# Editing a minibinder against a DUF4878 domain-containing protein

The target was a DUF4878 domain-containing protein from the Bacteroidota/Chlorobiota group.

Target sequence: MKYMFLLLLLIAGCELIRIGPNSSGVIILSRETSIGSVYLFKAELDSNNSHAAVQILAKSDGTKYLARERYEMQSEMERLGRILANRTISLYRTDTLQNDSHRIILEFDYLKTYIFTTKKIDNQWYIVDIQNDKQ

Starting binder: QSHSASSFMDMFREQLPEDEREQARDNAEDGAEAYERRRQRRKRAHEERERRGGTDGDWQRPDQ

Predicted structure:
Amino acid sequence: MKYMFLLLLLIAGCELIRIGPNSSGVIILSRETSIGSVYLFKAELDSNNSHAAVQILAKSDGTKYLARERYEMQSEMERLGRILANRTISLYRTDTLQNDSHRIILEFDYLKTYIFTTKKIDNQWYIVDIQNDKQ
Amino acid sequence: QSHSASSFMDMFREQLPEDEREQARDNAEDGAEAYERRRQRRKRAHEERERRGGTDGDWQRPDQ
Repeated sequence: MKYMFLLLLLIAGCELIRIGPNSSGVIILSRETSIGSVYLFKAELDSNNSHAAVQILAKSDGTKYLARERYEMQSEMERLGRILANRTISLYRTDTLQNDSHRIILEFDYLKTYIFTTKKIDNQWYIVDIQNDKQ
Repeated sequence: QSHSASSFMDMFREQLPEDEREQARDNAEDGAEAYERRRQRRKRAHEERERRGGTDGDWQRPDQ
């Protein structure tokens, strides 16, 4: 019966080895978190993927855009991508507004701050507002 | 009050032209040097605050 202790120790040790994709504090580009959705949005803009970037947007009242509305927004996403794609995120901060609403504050190149308001809709995080901070 | 809760299109109409002009100035040959000097100064200031153990709320670096 001593094998039960050894087996339990091996399982506990394997937990450290199986540190999965959520380890390390690297921000995961995923719609499951607010910061991940904003980082994914920036990454899609950097890749000139305006169609994918628009999918991350929703209206401020928490409703989704119609497909036609998303199509009409793609050129505006291309403009935003040109503005942001030359800048690297230097600092970030997450403020909780409500259980399903976060404010994500990104500083680009230590100089320019953008504030993303996010909401969780149908178990995914969407960006519902973007404002710059001229200070 | 409803302006801050409005759709993403309001941001495009009000903010993008100014941000485009700012980007154009910063990317211009003469503007790029000034931009880089400002960026490096701000970066050094931030690094100095970190070295002294300063914590300004919950700001974090997206390090590697």

Every structure and every judgment about binding below came from prediction, and none from measurement.

## The basic patch and the surface around target Leu111

The first step, Gln23→Tyr + Tyr35→Arg + Arg38→Glu in the binder, was computed to be unfavorable. Tyr23 lay against target Ile83 and Arg87 but lacked glutamine's hydrogen bond to the backbone of target Arg82. Arg35 and Glu38 still touched target Leu111, but Tyr35's hydrogen bond and packing with target Asp109 were gone. The missing hydrogen bonds may explain the result, though no edit could be singled out. The starting binder remained the current lead.

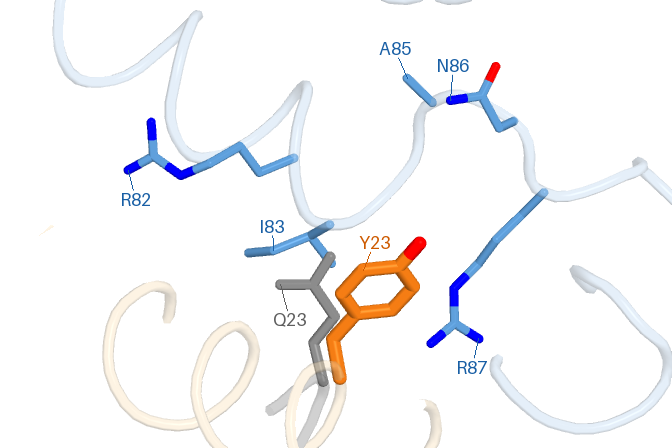
Gln23→Tyr near target Arg82, Ile83 and Arg87, with the old side chain in gray, the new one in orange and target residues in blue. Only one of the repeated predictions is pictured each time, with dashes for its possible hydrogen bonds; the text goes by what most predictions agree on, which may be fewer bonds.

With Arg38→Phe alone, the modelled interface deteriorated. The ring rested on target Leu111 just as arginine had, so the local contacts gave no clear reason. Salt bridges rearranged elsewhere, with binder Asp26 leaving target Arg87 for Lys112.

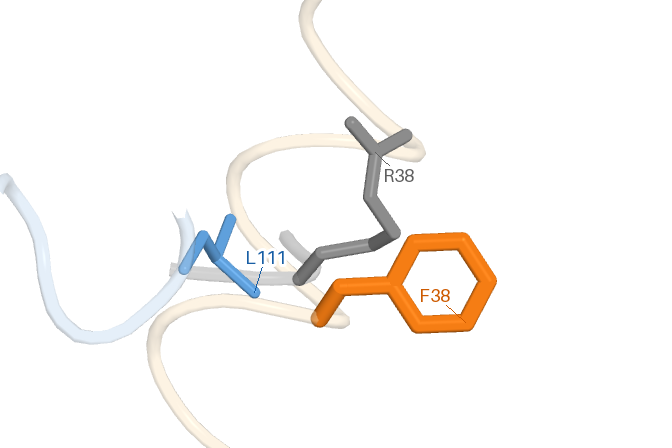
Arg38→Phe beside target Leu111.

## The first helix and the target's Ile83 and Ile130 surfaces

Phe12→Leu was computed to be favorable and gave the new current lead. Phenylalanine had only grazed target Glu76 and Met77, whereas leucine packed against target Ile130. Binder Gln15 also gained a hydrogen bond to the backbone of target Asn132. The smaller hydrophobic side chain may have let the first helix settle more comfortably.

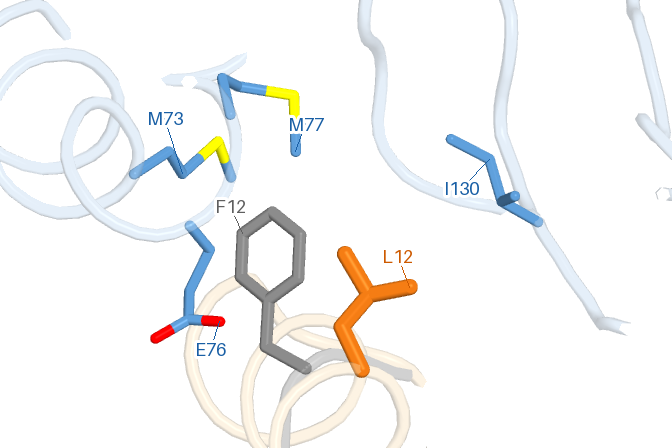
Phe12→Leu among target Met73, Glu76, Met77 and Ile130.

Next came Gln23→Thr + Asp26→Glu + Gln60→His, and the modelled interface improved. Asp26 had scarcely reached target Arg87 in the current lead, while glutamate, one carbon longer, formed salt bridges with target Arg87 and Lys112. Thr23 stayed on target Ile83 but lost the bond to Arg82. In the binder's tail, His60 kept the backbone pairing and packing with target Tyr92, giving up a further hydrogen bond. Glutamate's reach was a plausible cause but was not tested separately. All three edits were carried forward.

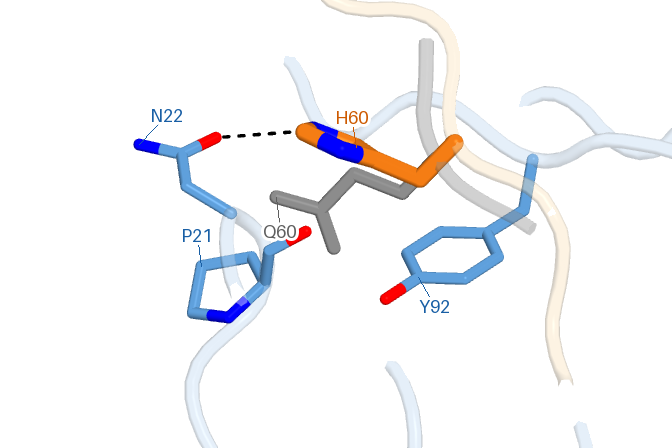
Gln60→His with target Pro21, Asn22 and Tyr92.

Met11→Arg was computed to be neutral and was not kept. Methionine had nestled against target Tyr114, Ile130 and Gln131, and arginine exchanged this packing for a salt bridge to target Asp129. The gain and loss may have roughly cancelled.

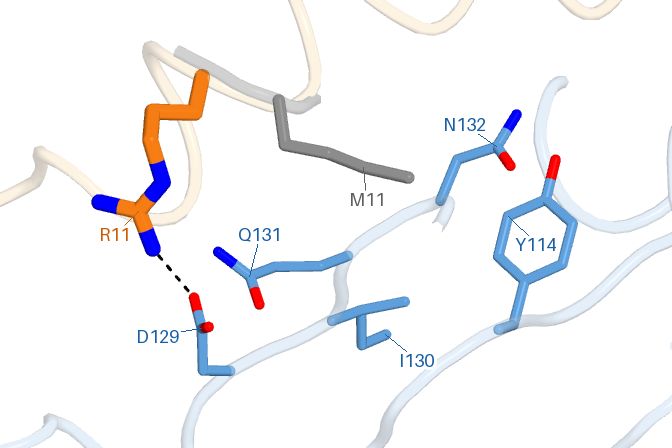
Met11→Arg near target Tyr114, Asp129, Ile130 and Gln131.

## Polar contacts along both helices

The modelled interface deteriorated sharply under Glu22→Leu + Tyr35→Leu + Arg42→Lys. Leu22 could not replace glutamate's salt bridges to target Lys112 and Lys134 and found no lasting partner. In the second helix, Leu35 retained target Leu111 but lost tyrosine's hydrogen bonds to target Arg87 and Asp109. Lys42 touched target Tyr110 without bonding to its backbone as arginine had. Each edit removed polar contacts, so any of them could have contributed.

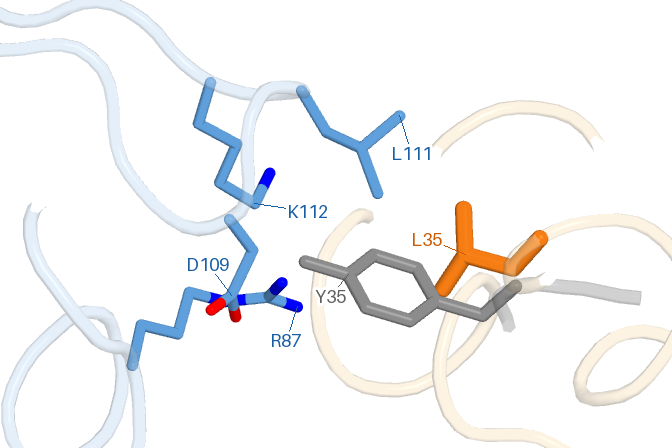
Tyr35→Leu with target Arg87, Asp109 and Leu111.

Arg13→His + Gln15→Glu + Pro17→Val, all in the first helix, was computed to be unfavorable. Positions 13 and 15 had been marginal contacts, but now His13 hydrogen-bonded to target Glu76 and Glu15 to the backbone of target Asn132. Val17 lay on target Arg79 as proline had. However, the binder shifted, parting its Phe8 from target Leu57 and its Met11 from target Tyr114. The new bonds may have come at the expense of the overall fit.

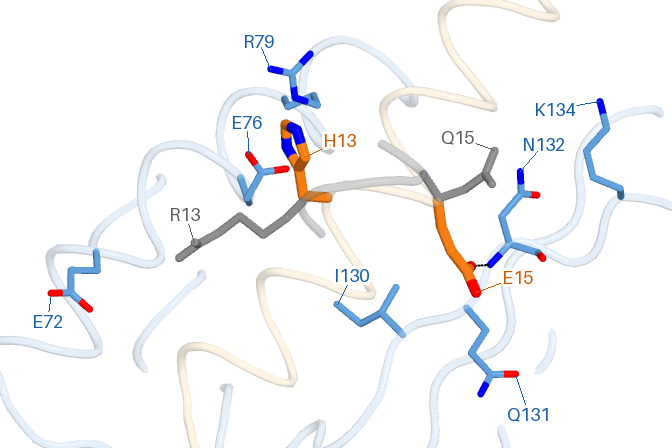
Gln15→Glu + Arg13→His near target Glu76, Gln131 and Asn132.

## The tail and the target strand around Tyr92

Arg39→Lys + Trp59→Asp + Asp63→Asn was computed to be strongly unfavorable, and the binder could no longer be placed reliably on the target. Previously, Arg39 had touched target Asp109 and Leu111, and Asp63 had brushed target Ser24. Trp59 had covered target Leu91, Tyr92, Arg93 and Ile105. Replacing that broad ring with a small, charged group was the likeliest cause, although the step did not isolate it.

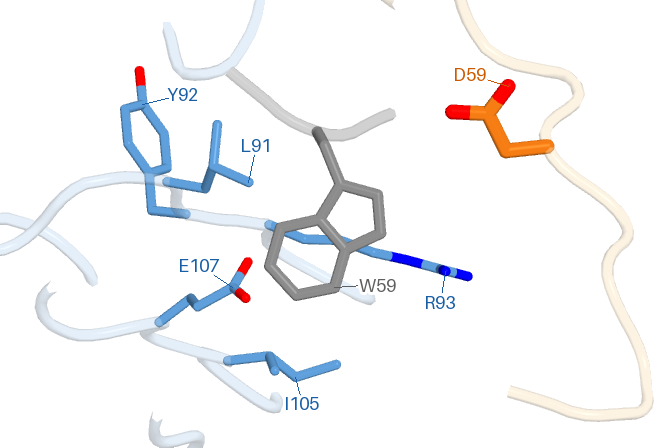
Trp59→Asp, laid onto the earlier pose, with target Leu91, Tyr92, Arg93 and Ile105.

Gly57→Pro improved the modelled interface and joined the current lead. Neither residue made lasting contact with the target, but the flanking binder residues Asp56 and Asp58 gained salt bridges to target Arg93. Proline restricts a backbone that glycine leaves flexible, so it may have held the loop with these acids facing the arginine.

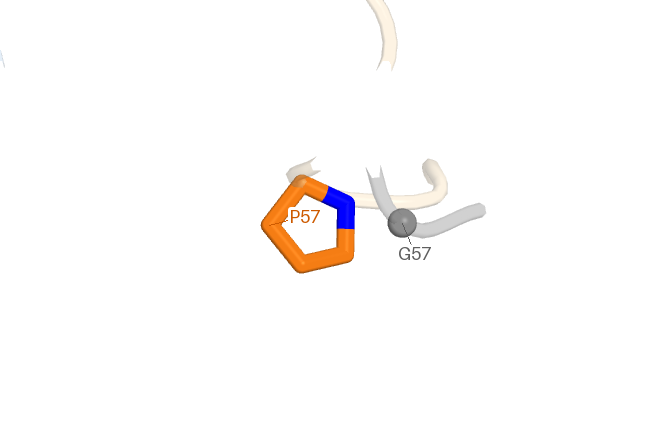
Gly57→Pro, with no target residue near enough to be drawn.

The step Pro17→Val + Ala28→Ser + His46→Gln left the modelled interface essentially unchanged and was set aside. Val17 had a looser hold on target Arg79 than proline, and loop position 28 remained without a steady partner. In the second helix, Gln46 preserved histidine's packing against target Leu91 and Tyr110, suggesting that this contact did not require a ring.

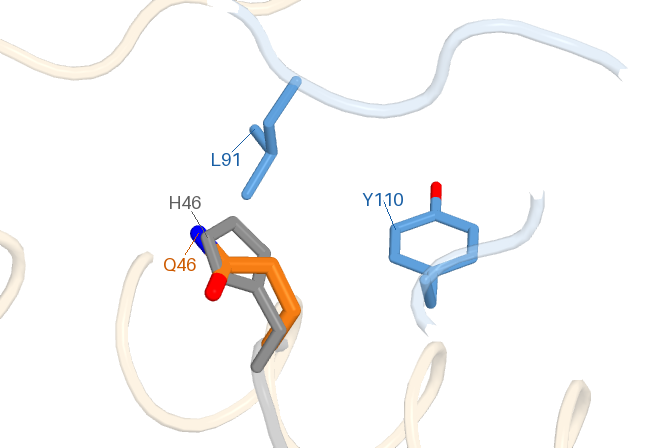
His46→Gln against target Leu91 and Tyr110.

## Aromatic and arginine side chains on the helices

Tyr35→Trp made the modelled interface deteriorate severely. Tryptophan packed against the same target residues, Arg87, Asp109 and Leu111, but did not reproduce the hydrogen bond to Asp109. Binder Thr23 also came off target Ile83. Arginine and leucine at position 35 had lacked that bond too, which suggested that the site suited tyrosine's hydroxyl and that aromatic bulk was no substitute.

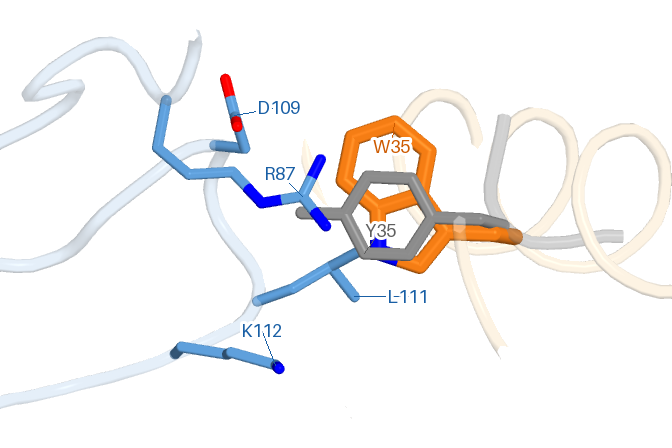
Tyr35→Trp among target Arg87, Asp109, Leu111 and Lys112.

Ser7→Trp + Phe8→Glu + Arg42→Glu was computed to be highly unfavorable. Trp7 lost the hydrogen bond that serine's backbone had made to target Gln131. Glu8 bonded to target Ser60, abandoning phenylalanine's seat on target Leu57, Asp129 and Ile130. Glu42 kept target Leu111 but neither packed against target Tyr110 nor bonded to its backbone. A carboxylate would be expected to suit neither a largely nonpolar patch nor arginine's role as a hydrogen-bond donor, though each edit's share was unknown.

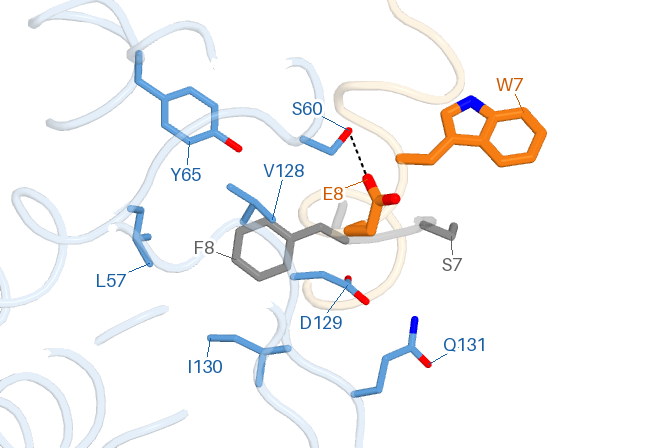
Phe8→Glu + Ser7→Trp near target Leu57, Ser60, Ile130 and Gln131.

Arg39→Ala made little difference to the modelled interface and was not adopted. Alanine still touched target Leu111 but no longer reached target Asp109. The long, charged side chain apparently added little at this point on the second helix.

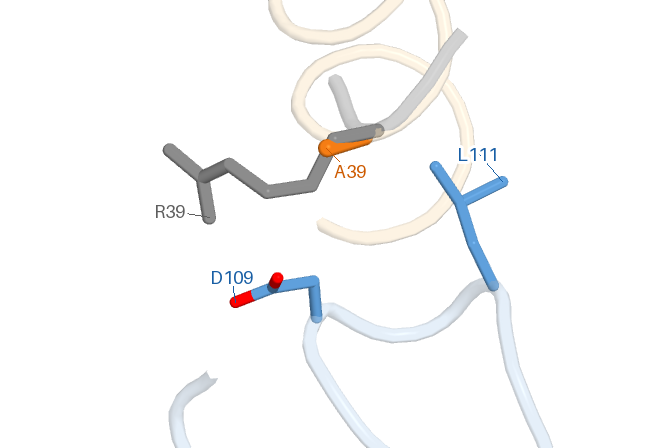
Arg39→Ala beside target Asp109 and Leu111.

## The terminal loops and the target's C-terminal stretch

In the tail, His60→Trp was computed to be unfavorable. Tryptophan settled against target Ile105 and Ile115, and histidine's backbone pairing with target Tyr92 disappeared. So did the salt bridges from binder Asp56 and Asp58 to target Arg93. The larger ring seemed to draw the tail away from its strand toward another hydrophobic patch.

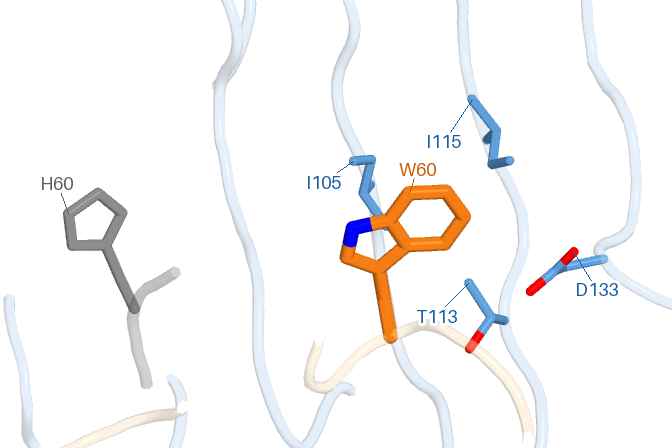
His60→Trp near target Ile105 and Ile115, with the old binder laid onto the new pose.

Ser4→Pro, in the N-terminal loop, was computed to be neutral, so serine stayed. Neither residue engaged the target steadily. Far along the chain, binder Pro62 picked up a contact with target Tyr39, to no evident benefit.

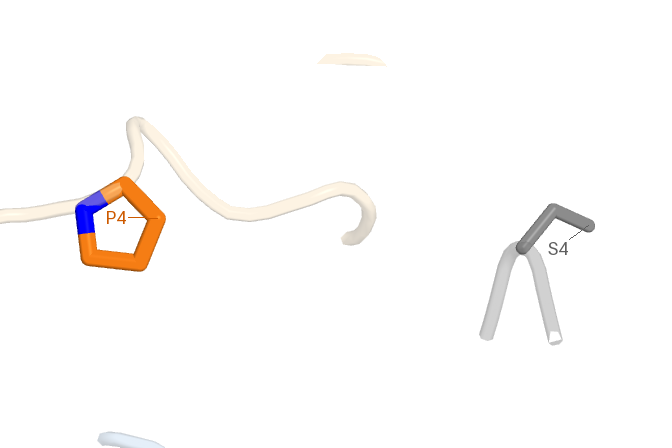
Ser4→Pro, with the old binder laid onto the new pose and no target residue close by.

After Glu22→Asp the modelled interface held about level, and the current lead was retained. The shorter acid kept the salt bridge to target Lys134 but not the one to Lys112, while binder Glu18 also paired with target Lys134. Neighboring acids may have been able to share the work on this basic surface.

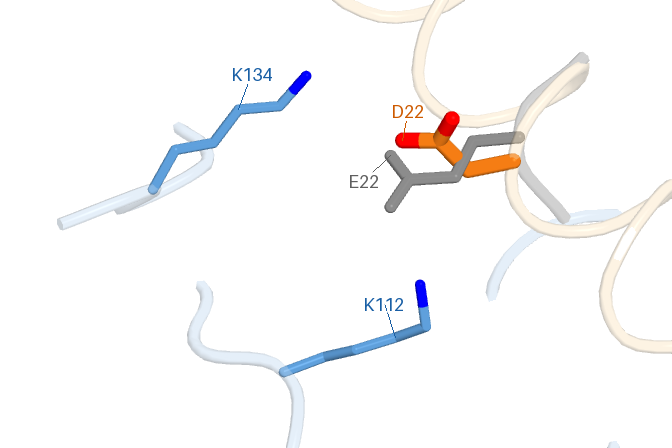
Glu22→Asp with target Lys112 and Lys134.

Met11→Arg, tried on the current lead now carrying Pro57, was again computed to be neutral and left out. As before, a salt bridge to target Asp129 replaced packing against target Tyr114, Ile130 and Gln131. Either kind of contact appeared to serve here.

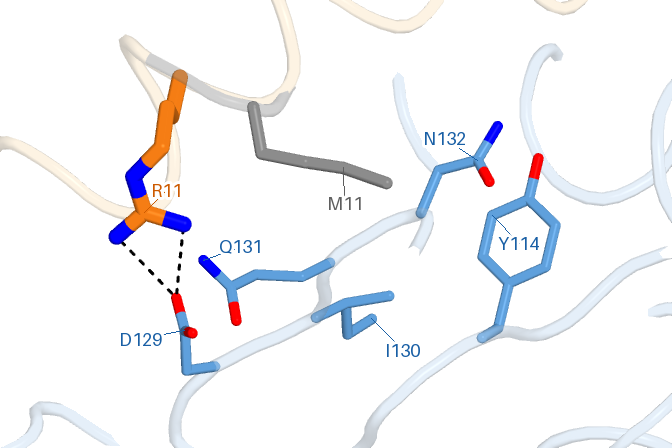
Met11→Arg alongside target Tyr114 and Asp129 through Asn132.

The modelled interface was largely indifferent to Ser4→Leu, which was not carried forward. Like serine and proline, leucine found no steady partner, so this position probably lay too far from the target for a hydrophobic side chain to help.

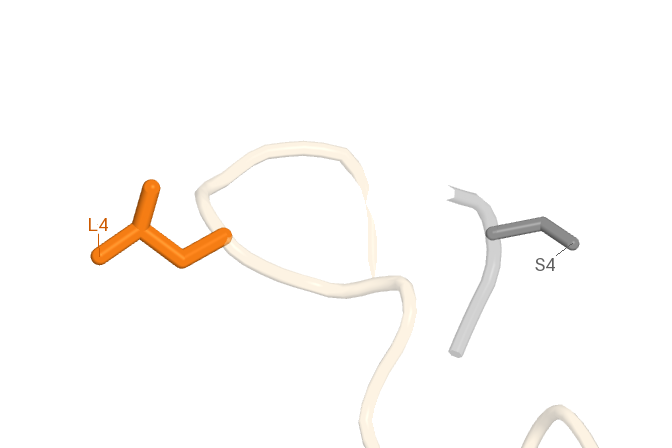
Ser4→Leu, with the old binder laid onto the new pose and no target residue within range.

With Lys43→Phe + His46→Val + Asp63→Gln, the modelled interface deteriorated. Phe43 kept lysine's contact with target Tyr110, and Val46 also touched Tyr110 but lost target Leu91. In the tail, Gln63 added target Val26 to the existing contact with Gly25. The binder shifted, breaking salt bridges between its Glu22 and target Lys134 and between its Asp56 and target Arg93. Short, branched valine may have supported the second helix less well, but the edits were not separated.

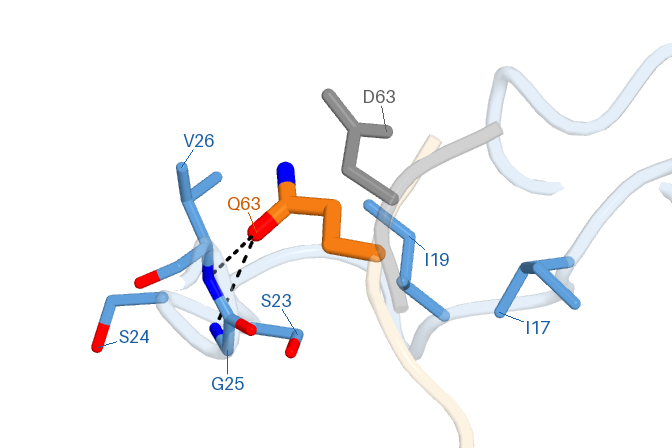
Asp63→Gln near target Ser24, Gly25 and Val26, with the old binder laid onto the new pose.

## The interface as a whole

The best design carried Phe12→Leu + Gln23→Thr + Asp26→Glu + Gly57→Pro + Gln60→His. Its modelled interface was greatly improved over the start and was predicted with confidence.

Final binder: QSHSASSFMDMLREQLPEDERETARENAEDGAEAYERRRQRRKRAHEERERRGGTDPDWHRPDQ

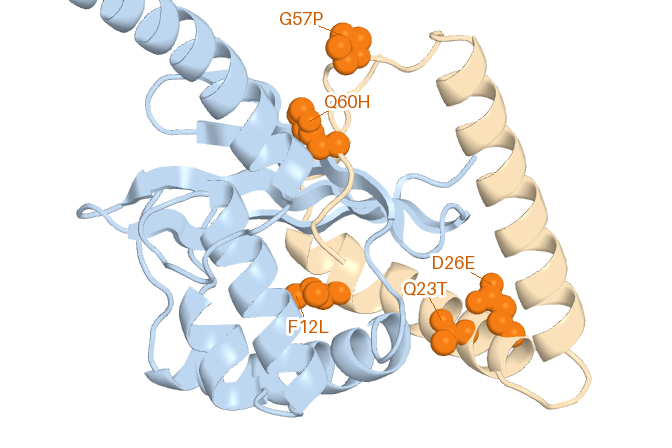
The final complex, with the target in pale blue, the binder in pale orange and side chains that differ from the start as orange spheres.

On the binder's first helix, the predictions favored hydrophobic packing followed by a run of acids. Phe8 sat on target Leu57 and Ile130, leucine was preferred to phenylalanine at 12, and the unedited Leu16 lay on target Leu80 and Ile83. Binder Asp19, Glu20, Glu22 and Glu26 met the target's Arg79, Arg82, Arg87, Lys112 and Lys134, with aspartate also tolerated at 22.

On the second helix, the clearest predicted preference was for Tyr35, hydrogen-bonded to target Asp109. Arg42, bonded to the backbone of target Tyr110, also seemed worth keeping, although it was only changed alongside other residues. In the tail, the predictions favored Pro57 between acids facing target Arg93, the broad ring of Trp59, and a residue at 60, such as histidine or glutamine, that preserved backbone pairing with target Tyr92.

Binder positions 4, 11 and 39 tolerated the individual edits tried. The predictions argued against replacing Tyr35, or placing phenylalanine at 38 or tryptophan at 60. From combined edits, and so less certainly, they also discouraged acids at 8, 42 and 59 and a nonpolar residue at 22.